Researcher: The target is a WYL domain-containing protein from Actinomycetes, possibly a single domain of it: MSCVEPTGDPVHRPEGFDLAESWREIADEVDRRRTPLEIQAICVPHGIGLLRMGLGDRLEVGGSTADGRIEVVIRGYNEHTLAGELAGLIEWLEVTGPPGVRDHLASIGNALVERYG

The starting antibody Fv, numbered sequentially along its heavy (H:) and light (L:) chains, is: VH: DVQLQESGPSLVKPSQTLSLTCSVTGDSLTSTRWSWIRKFPGNRLEYMGYVNSSGKANYNPSLKSRISITRDTSKNQYYLDLNSVTTEDTATYYCANFSGAYWGQGTLVTVSA VL: DIVLTQSPATLSVTPGNSVSLSCRASQSVRDYRHWYQQKSHESPRLLIKYESTRASGIPSRFSGSGSGTDFTLSINSVETEDFGMYFCQQGRRSPTTFGGGTKLEIK

A model of the two together, with the target as the first chain:
Amino acid sequence: MSCVEPTGDPVHRPEGFDLAESWREIADEVDRRRTPLEIQAICVPHGIGLLRMGLGDRLEVGGSTADGRIEVVIRGYNEHTLAGELAGLIEWLEVTGPPGVRDHLASIGNALVERYG
Amino acid sequence: DVQLQESGPSLVKPSQTLSLTCSVTGDSLTSTRWSWIRKFPGNRLEYMGYVNSSGKANYNPSLKSRISITRDTSKNQYYLDLNSVTTEDTATYYCANFSGAYWGQGTLVTVSA
Amino acid sequence: DIVLTQSPATLSVTPGNSVSLSCRASQSVRDYRHWYQQKSHESPRLLIKYESTRASGIPSRFSGSGSGTDFTLSINSVETEDFGMYFCQQGRRSPTTFGGGTKLEIK
């Protein structure tokens, strides 16, 4: 008696079960719980690769705006740590929402000018 | 210029799968997230889930065991499948873009024997 | 889930007067708070996104204010086309949730 069904064996598994797909779904949910804050921004096209390098799967790339920039959604752990990351990306990225994150970035900018200006 | 339109059956029997299509014109399915929302009798709104710009779905946990949201970028359509429906799934179903700026007109789906 | 409680359930107003609609969240939603209008037999219409930013094409008589736990939609000088249902929405925590609605009707 030999079984040649390496994955998705229907005898003791729910029909349609895919172990690899199930693990991806669990991992995605854990990642979202760890980075629940979402912000919206627009990015110059040549900055997308740089954003991906720094943000990885926290970056969701959308379509072009009328001026040729690209809409993105960025996930972060909390406003404080995310604002610090976004401040380092200001050359390529403009945050469009929420306004609290934009205000936090302005506060960082003011503090930098005060300290180093 | 962006328009969304729901289509599908208006009557579904209990235990069957409710299947709806949202047809999108004036924008690409890869430009943003695309959502399904429903409004129950009595005006309660429920966010069901979305498919994102890369085709991954995210679901309301209350529906996760029964819901599937998929898309076909070549047809510029995205889909709702809700399994094992009951009369409590009777609602007007809307598709909408991420910002909430554009909604379909809504389609009433009645679940009845 | 974050519960949004809207009050009052029904608000009667004479056109020309101003009103405020209240939404209370079970926990702070910070500035991830939005408002929708829905008239009979129409789809929801986005009025205010992210606390106080009016959506494109929304008249200036609509404004949003408040905090992440207690926020308000104000309508200055209500017009006859403003009657209908109003819903608040939060986008801070998954799943996104809506309030139960406030019906604005003619007095």

Modeller: All structures and binding effects here are computed, not measured.

Researcher: What does H:Y50L, in CDR-H2, do?

Modeller: It is predicted to be deleterious. H:Tyr50 only grazes target Arg32 and Glu38, yet with leucine the Fv has no reliably modelled placement. Such light contact hardly explains the loss, though the ring may help support neighboring loops. The starting design remains the baseline.

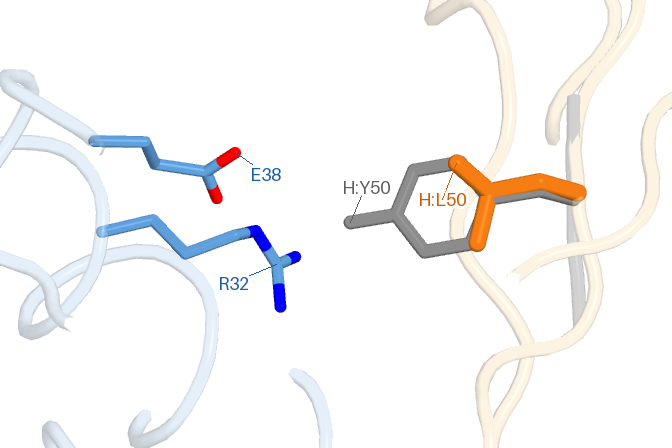
H:Y50L beside target Arg32 and Glu38, with the old side chain in gray, the new one in orange and target residues in blue. Here and below, any dashes link polar atoms that lie close in one sampled model; the discussion ignores those that don't recur across predictions.

Researcher: What about combining H:Y50A, H:F98V, L:Y32E and L:Y50R?

Modeller: Predicted affinity decreases sharply, and no dependable binding mode emerges. In the baseline, H:Phe98 of CDR-H3 rests against target Gln40. L:Tyr32 of CDR-L1 covers target Leu37, Glu38 and Pro98 and hydrogen-bonds to the Glu38 backbone. L:Tyr50 of CDR-L2 hydrogen-bonds to target Gln40 and lies along Gly97, Pro98 and Pro99. Charged side chains probably suit this proline-rich surface poorly, but with four aromatic rings removed together, no single substitution can be blamed.

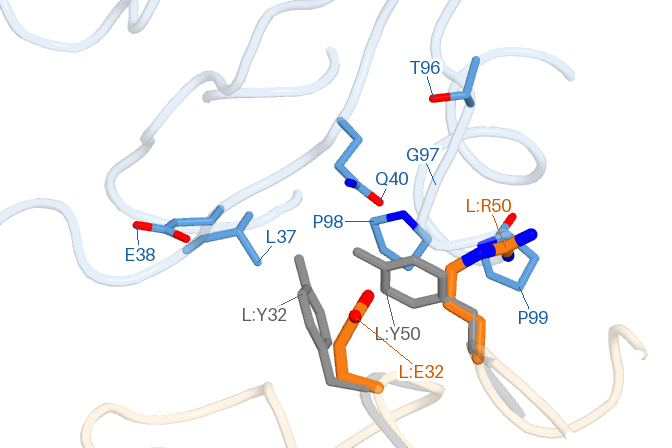
L:Y50R and L:Y32E, laid onto the baseline pose, near target Leu37, Glu38, Gln40 and Pro98.

Researcher: How does H:S53H fare in CDR-H2?

Modeller: This variant is computed to be strongly unfavorable. H:Ser53 hydrogen-bonds to the backbone of target Val61, whereas histidine leaves the complex without a trustworthy arrangement. A short hydroxyl side chain can approach a strand closely, and an imidazole ring is probably too bulky to do the same here.

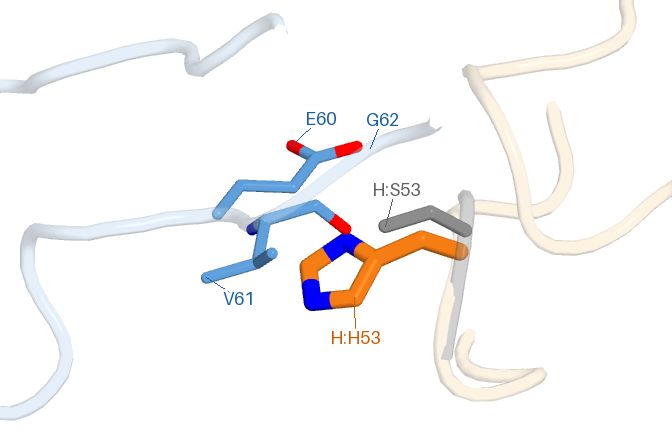
H:S53H, laid onto the baseline pose, near target Glu60, Val61 and Gly62.

Researcher: And H:T30Y, in CDR-H1?

Modeller: It is expected to enhance affinity, and it becomes the baseline. Threonine brushes target Val61, Gly62 and Gly63, while tyrosine only skims Gly63. The larger changes are nearby: H:Thr32 now settles against target Gly62, Val72 and Val73, and H:Arg33 is no longer close to the like-charged target Arg32. H:Ser31 gives up a backbone hydrogen bond to Gly63. I infer that the benefit comes from reseating the loop more than from the ring's own contact.

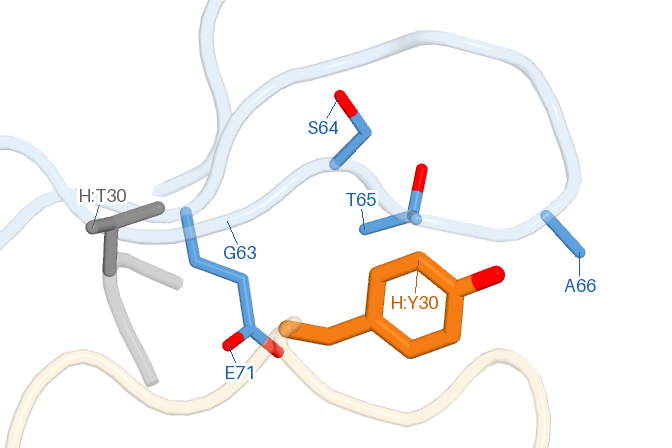
H:T30Y, with the old binder laid onto the new pose, near target Gly63, Ser64, Thr65 and Glu71.

Researcher: What happens with H:S99M in CDR-H3?

Modeller: Predicted affinity increases, so the methionine is carried forward. Serine has no persistent target contact, while the longer, flexible methionine just reaches target Gln40. Elsewhere, H:Lys56 gains a salt bridge to target Asp57, although H:Arg33 comes near the like-charged target Arg75. The added reach and the salt bridge may both help, but neither is clearly the cause.

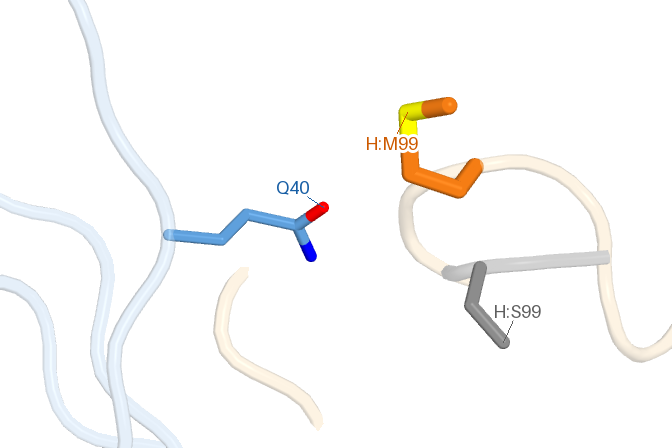
H:S99M beside target Gln40.

Researcher: Suppose H:R33K, H:N58S, L:Y50W and L:E51V are made together.

Modeller: The set is expected to reduce affinity greatly, and the Fv finds no convincing position on the target. In the baseline, H:Arg33 of CDR-H1 forms salt bridges with target Glu38 and Glu60, and H:Asn58 of CDR-H2 leans on target Arg32. In CDR-L2, L:Glu51 contacts target Pro99 alongside L:Tyr50. Lysine keeps the charge but lacks arginine's broad hydrogen-bonding group, while tryptophan is larger than tyrosine and has no hydroxyl. Any of the four substitutions could contribute.

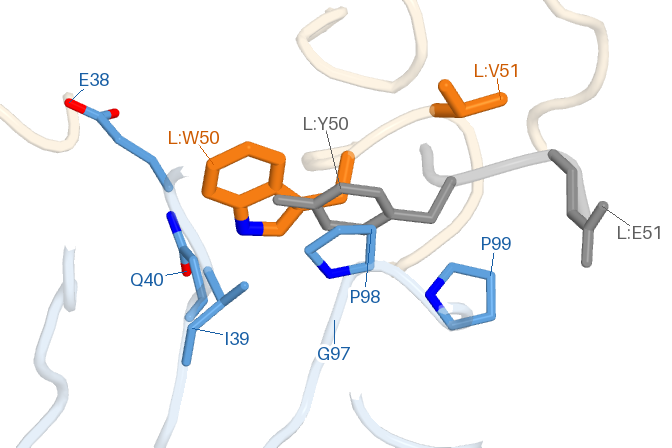
L:Y50W and L:E51V near target Gln40, Gly97, Pro98 and Pro99.

Researcher: Does L:S94M, in CDR-L3, make a difference?

Modeller: It is predicted to be neutral. Neither serine nor methionine keeps hold of the target, so the added hydrophobic surface apparently has nothing to cover in this pose. The baseline keeps its serine.

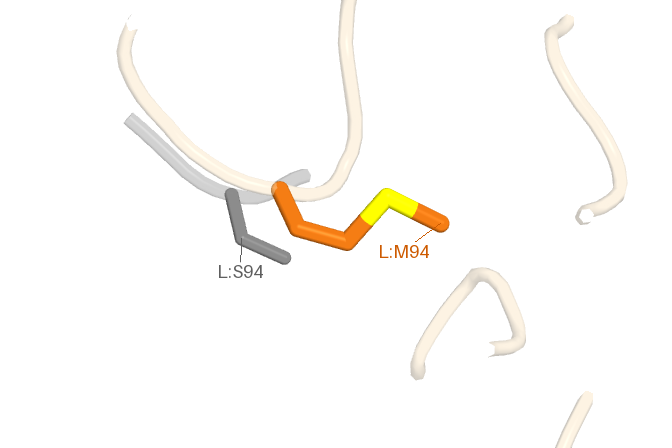
L:S94M, with no target residue close enough to be drawn.

Researcher: What does H:Y50L do on the current baseline?

Modeller: Here predicted affinity decreases steeply. H:Tyr50 now hydrogen-bonds to target Arg32, which leucine cannot do with its side chain, and leucine makes no lasting contact of its own. The pose shifts, separating H:Asn58 from Arg32 and breaking the salt bridge between H:Lys56 and target Asp57. Leucine is computed to be unfavorable in both backgrounds, which suggests that the tyrosine helps position this part of the Fv.

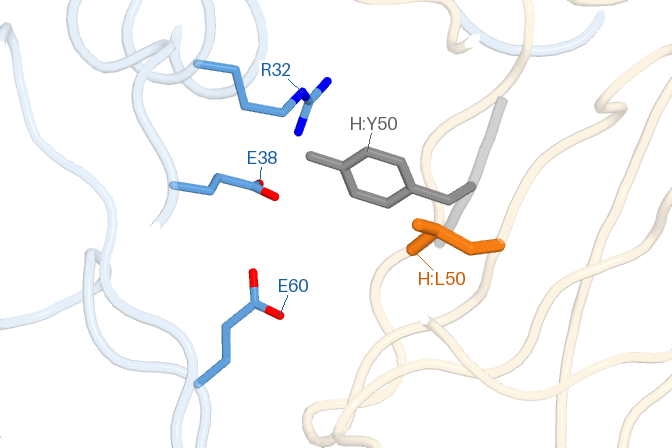
H:Y50L near target Arg32, Glu38 and Glu60.

Researcher: How about L:T96Y in CDR-L3?

Modeller: Predicted affinity is essentially unchanged, and the baseline stays. Threonine has no stable contact, while tyrosine reaches far enough to hydrogen-bond to target Glu38. A new hydrogen bond need not bring a net gain, perhaps because both partners must give up bonds to water.

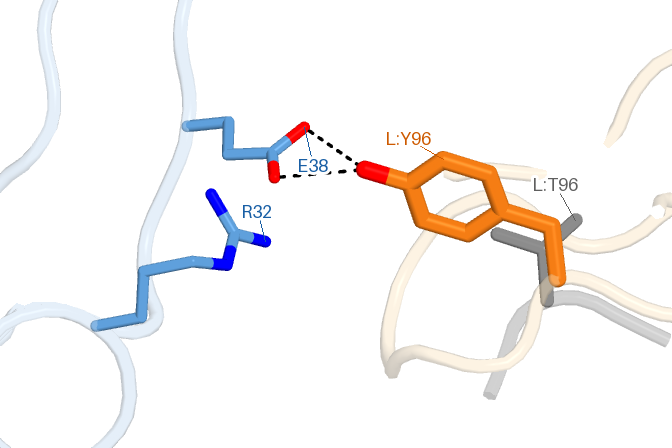
L:T96Y near target Arg32 and Glu38.

Researcher: And a variant with H:S31K, H:N52G, L:Y32W and L:Y50K?

Modeller: That is predicted to be highly deleterious, with no credible bound arrangement. In the baseline, H:Ser31 of CDR-H1 lightly touches target Val61 and Gly62, and H:Asn52 of CDR-H2 sits against target Glu60. Glycine removes that side chain, tryptophan may crowd the site of L:Tyr32, and lysine lacks the flat face that L:Tyr50 offers the target's prolines. These effects cannot be separated.

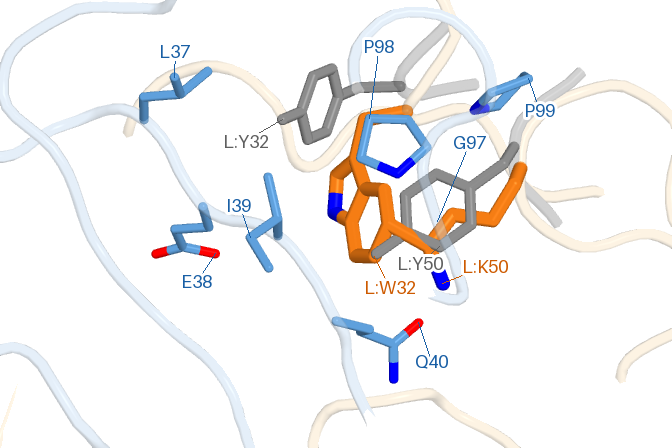
L:Y32W and L:Y50K, laid onto the baseline pose, near target Leu37, Glu38, Gln40 and Pro98.

Researcher: What if CDR-L3 takes L:R92Y, L:S94M, L:P95E and L:T96Y?

Modeller: The combination is computed to be favorable, and all four enter the baseline. L:Tyr92 lies against target Leu37, which arginine only brushed. L:Met94 and the unchanged L:Arg93 now contact target Pro36, and L:Tyr96 hydrogen-bonds to target Glu38. L:Glu95, like the proline before it, has no regular target contact. The pose shifts, costing the contacts of H:Thr32, H:Lys56 and H:Asn58 with target Val61, Asp57 and Arg32, respectively.

Covering the nonpolar Pro36 and Leu37 plausibly outweighs those losses. L:S94M and L:T96Y are each predicted to be neutral alone, so the gain seems to need the other substitutions or the combination.

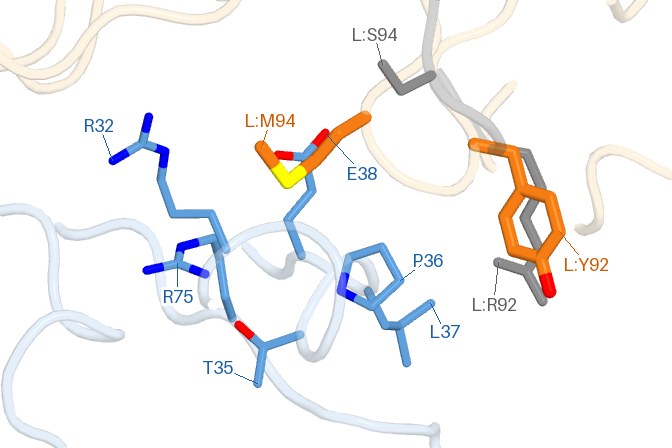
L:S94M and L:R92Y near target Thr35, Pro36, Leu37 and Glu38.

Researcher: What is the effect of L:D31F, L:Y32R, L:Y50L and L:Y96R?

Modeller: A large decrease in affinity is predicted, and the binding mode becomes uncertain. L:Asp31 of CDR-L1 normally nestles against target Pro98 and Pro99 and hydrogen-bonds to the Gly100 backbone, a bond that a phenylalanine side chain cannot make. The variant also removes the tyrosines that hydrogen-bond to target Glu38 and Gln40. Arginine might seem a match for Glu38, but any such attraction apparently fails to offset the combined disruption.

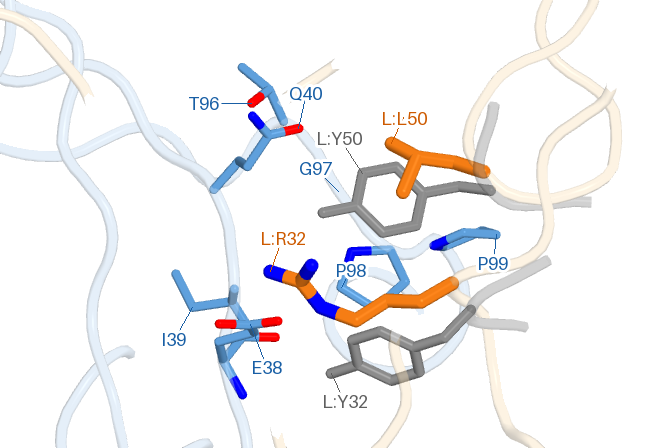
L:Y32R and L:Y50L, laid onto the baseline pose, near target Glu38, Gln40, Pro98 and Pro99.

Researcher: How do H:Y30T and H:T32S in CDR-H1 fare with H:F98L and H:M99F in CDR-H3?

Modeller: Together they are expected to reduce affinity, so the baseline holds. H:Ser32 loses the threonine's contacts with target Gly62, Val72 and Val73, and H:Leu98 loses the contact that phenylalanine now makes with Val73. H:Thr30, like the tyrosine, only skims the target. H:Phe99 sits more fully against target Gln40, and H:Ser53 gains hydrogen bonds to target Glu60, but these do not seem to compensate. Uncovering the valines is a plausible cause, though it is not isolated here.

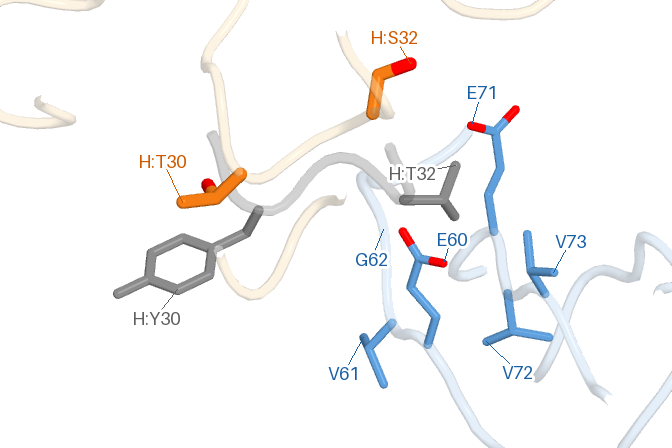
H:T32S and H:Y30T near target Val61, Gly62, Val72 and Val73.

Researcher: What about H:S31T in CDR-H1?

Modeller: It is computed to have no appreciable effect and is not kept. Both side chains graze target Val61, Gly62 and Gly63, and H:Tyr30 gains closer contact with Gly63. There appears to be room for the extra methyl group but little for it to bury.

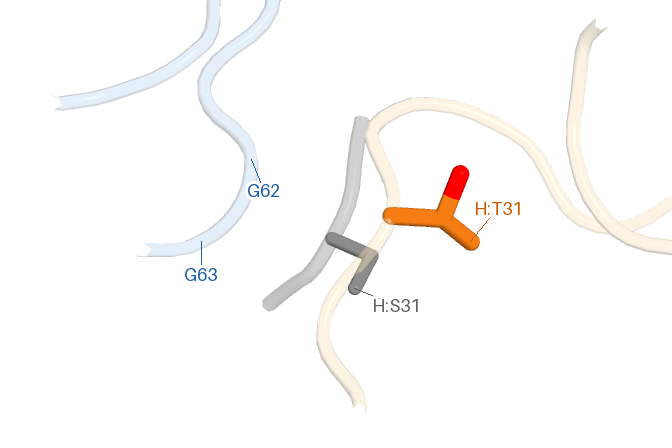
H:S31T beside target Gly62 and Gly63.

Researcher: And H:M99F alone?

Modeller: It is predicted to be neutral, so methionine stays. Phenylalanine rests against target Gln40 where methionine only just reaches it, but the fuller contact brings no computed advantage. This suggests that the loss in the earlier variant containing H:M99F involves its substitutions at H:Tyr30, H:Thr32 or H:Phe98.

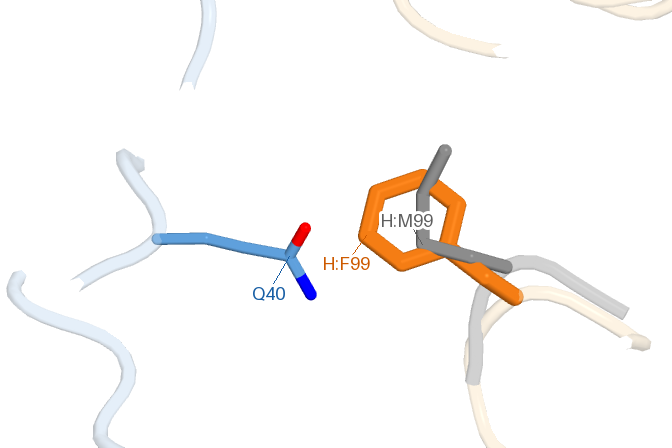
H:M99F beside target Gln40.

Researcher: Which design is best overall?

Modeller: The one carrying H:T30Y, H:S99M, L:R92Y, L:S94M, L:P95E and L:T96Y. Its predicted affinity is far higher than the starting design's, and its interface is modelled with confidence. Its sequence is: VH: DVQLQESGPSLVKPSQTLSLTCSVTGDSLYSTRWSWIRKFPGNRLEYMGYVNSSGKANYNPSLKSRISITRDTSKNQYYLDLNSVTTEDTATYYCANFMGAYWGQGTLVTVSA VL: DIVLTQSPATLSVTPGNSVSLSCRASQSVRDYRHWYQQKSHESPRLLIKYESTRASGIPSRFSGSGSGTDFTLSINSVETEDFGMYFCQQGYRMEYTFGGGTKLEIK

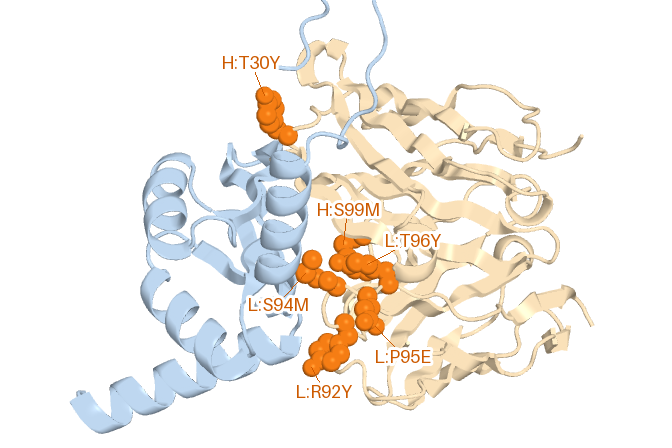
The whole final complex, with the target in pale blue, the binder in pale orange and side chains that differ from the start as orange spheres.

Researcher: What does this target want from a binder?

Modeller: The predictions favor aromatic and nonpolar cover for its exposed prolines, leucine and valines, combined with well-placed hydrogen bonds. L:Tyr32 and L:Tyr50 provide both, from target Leu37 to Gln40 and around Pro98, with L:Asp31 reaching the Gly100 backbone. L:Tyr92 and L:Met94 extend the cover over target Leu37 and Pro36, while H:Thr32 and H:Phe98 meet target Val73.

The target's acidic residues pair with basic side chains in the final model: Glu38 and Glu60 with H:Arg33, Asp28 with H:Lys56, Glu29 with framework H:Lys64, and Glu79 with L:Arg30. The predictions also favor tyrosine at H:30 and H:50, a small hydrogen-bonding residue at H:53, and methionine or phenylalanine at H:99.

They disfavor leucine at H:50, histidine at H:53 and every variant that replaces L:Tyr32 or L:Tyr50, although those light-chain tyrosines are only ever changed alongside other residues. An extra contact alone often leaves predicted affinity unchanged, and the computed gains come with adjustments elsewhere in the interface.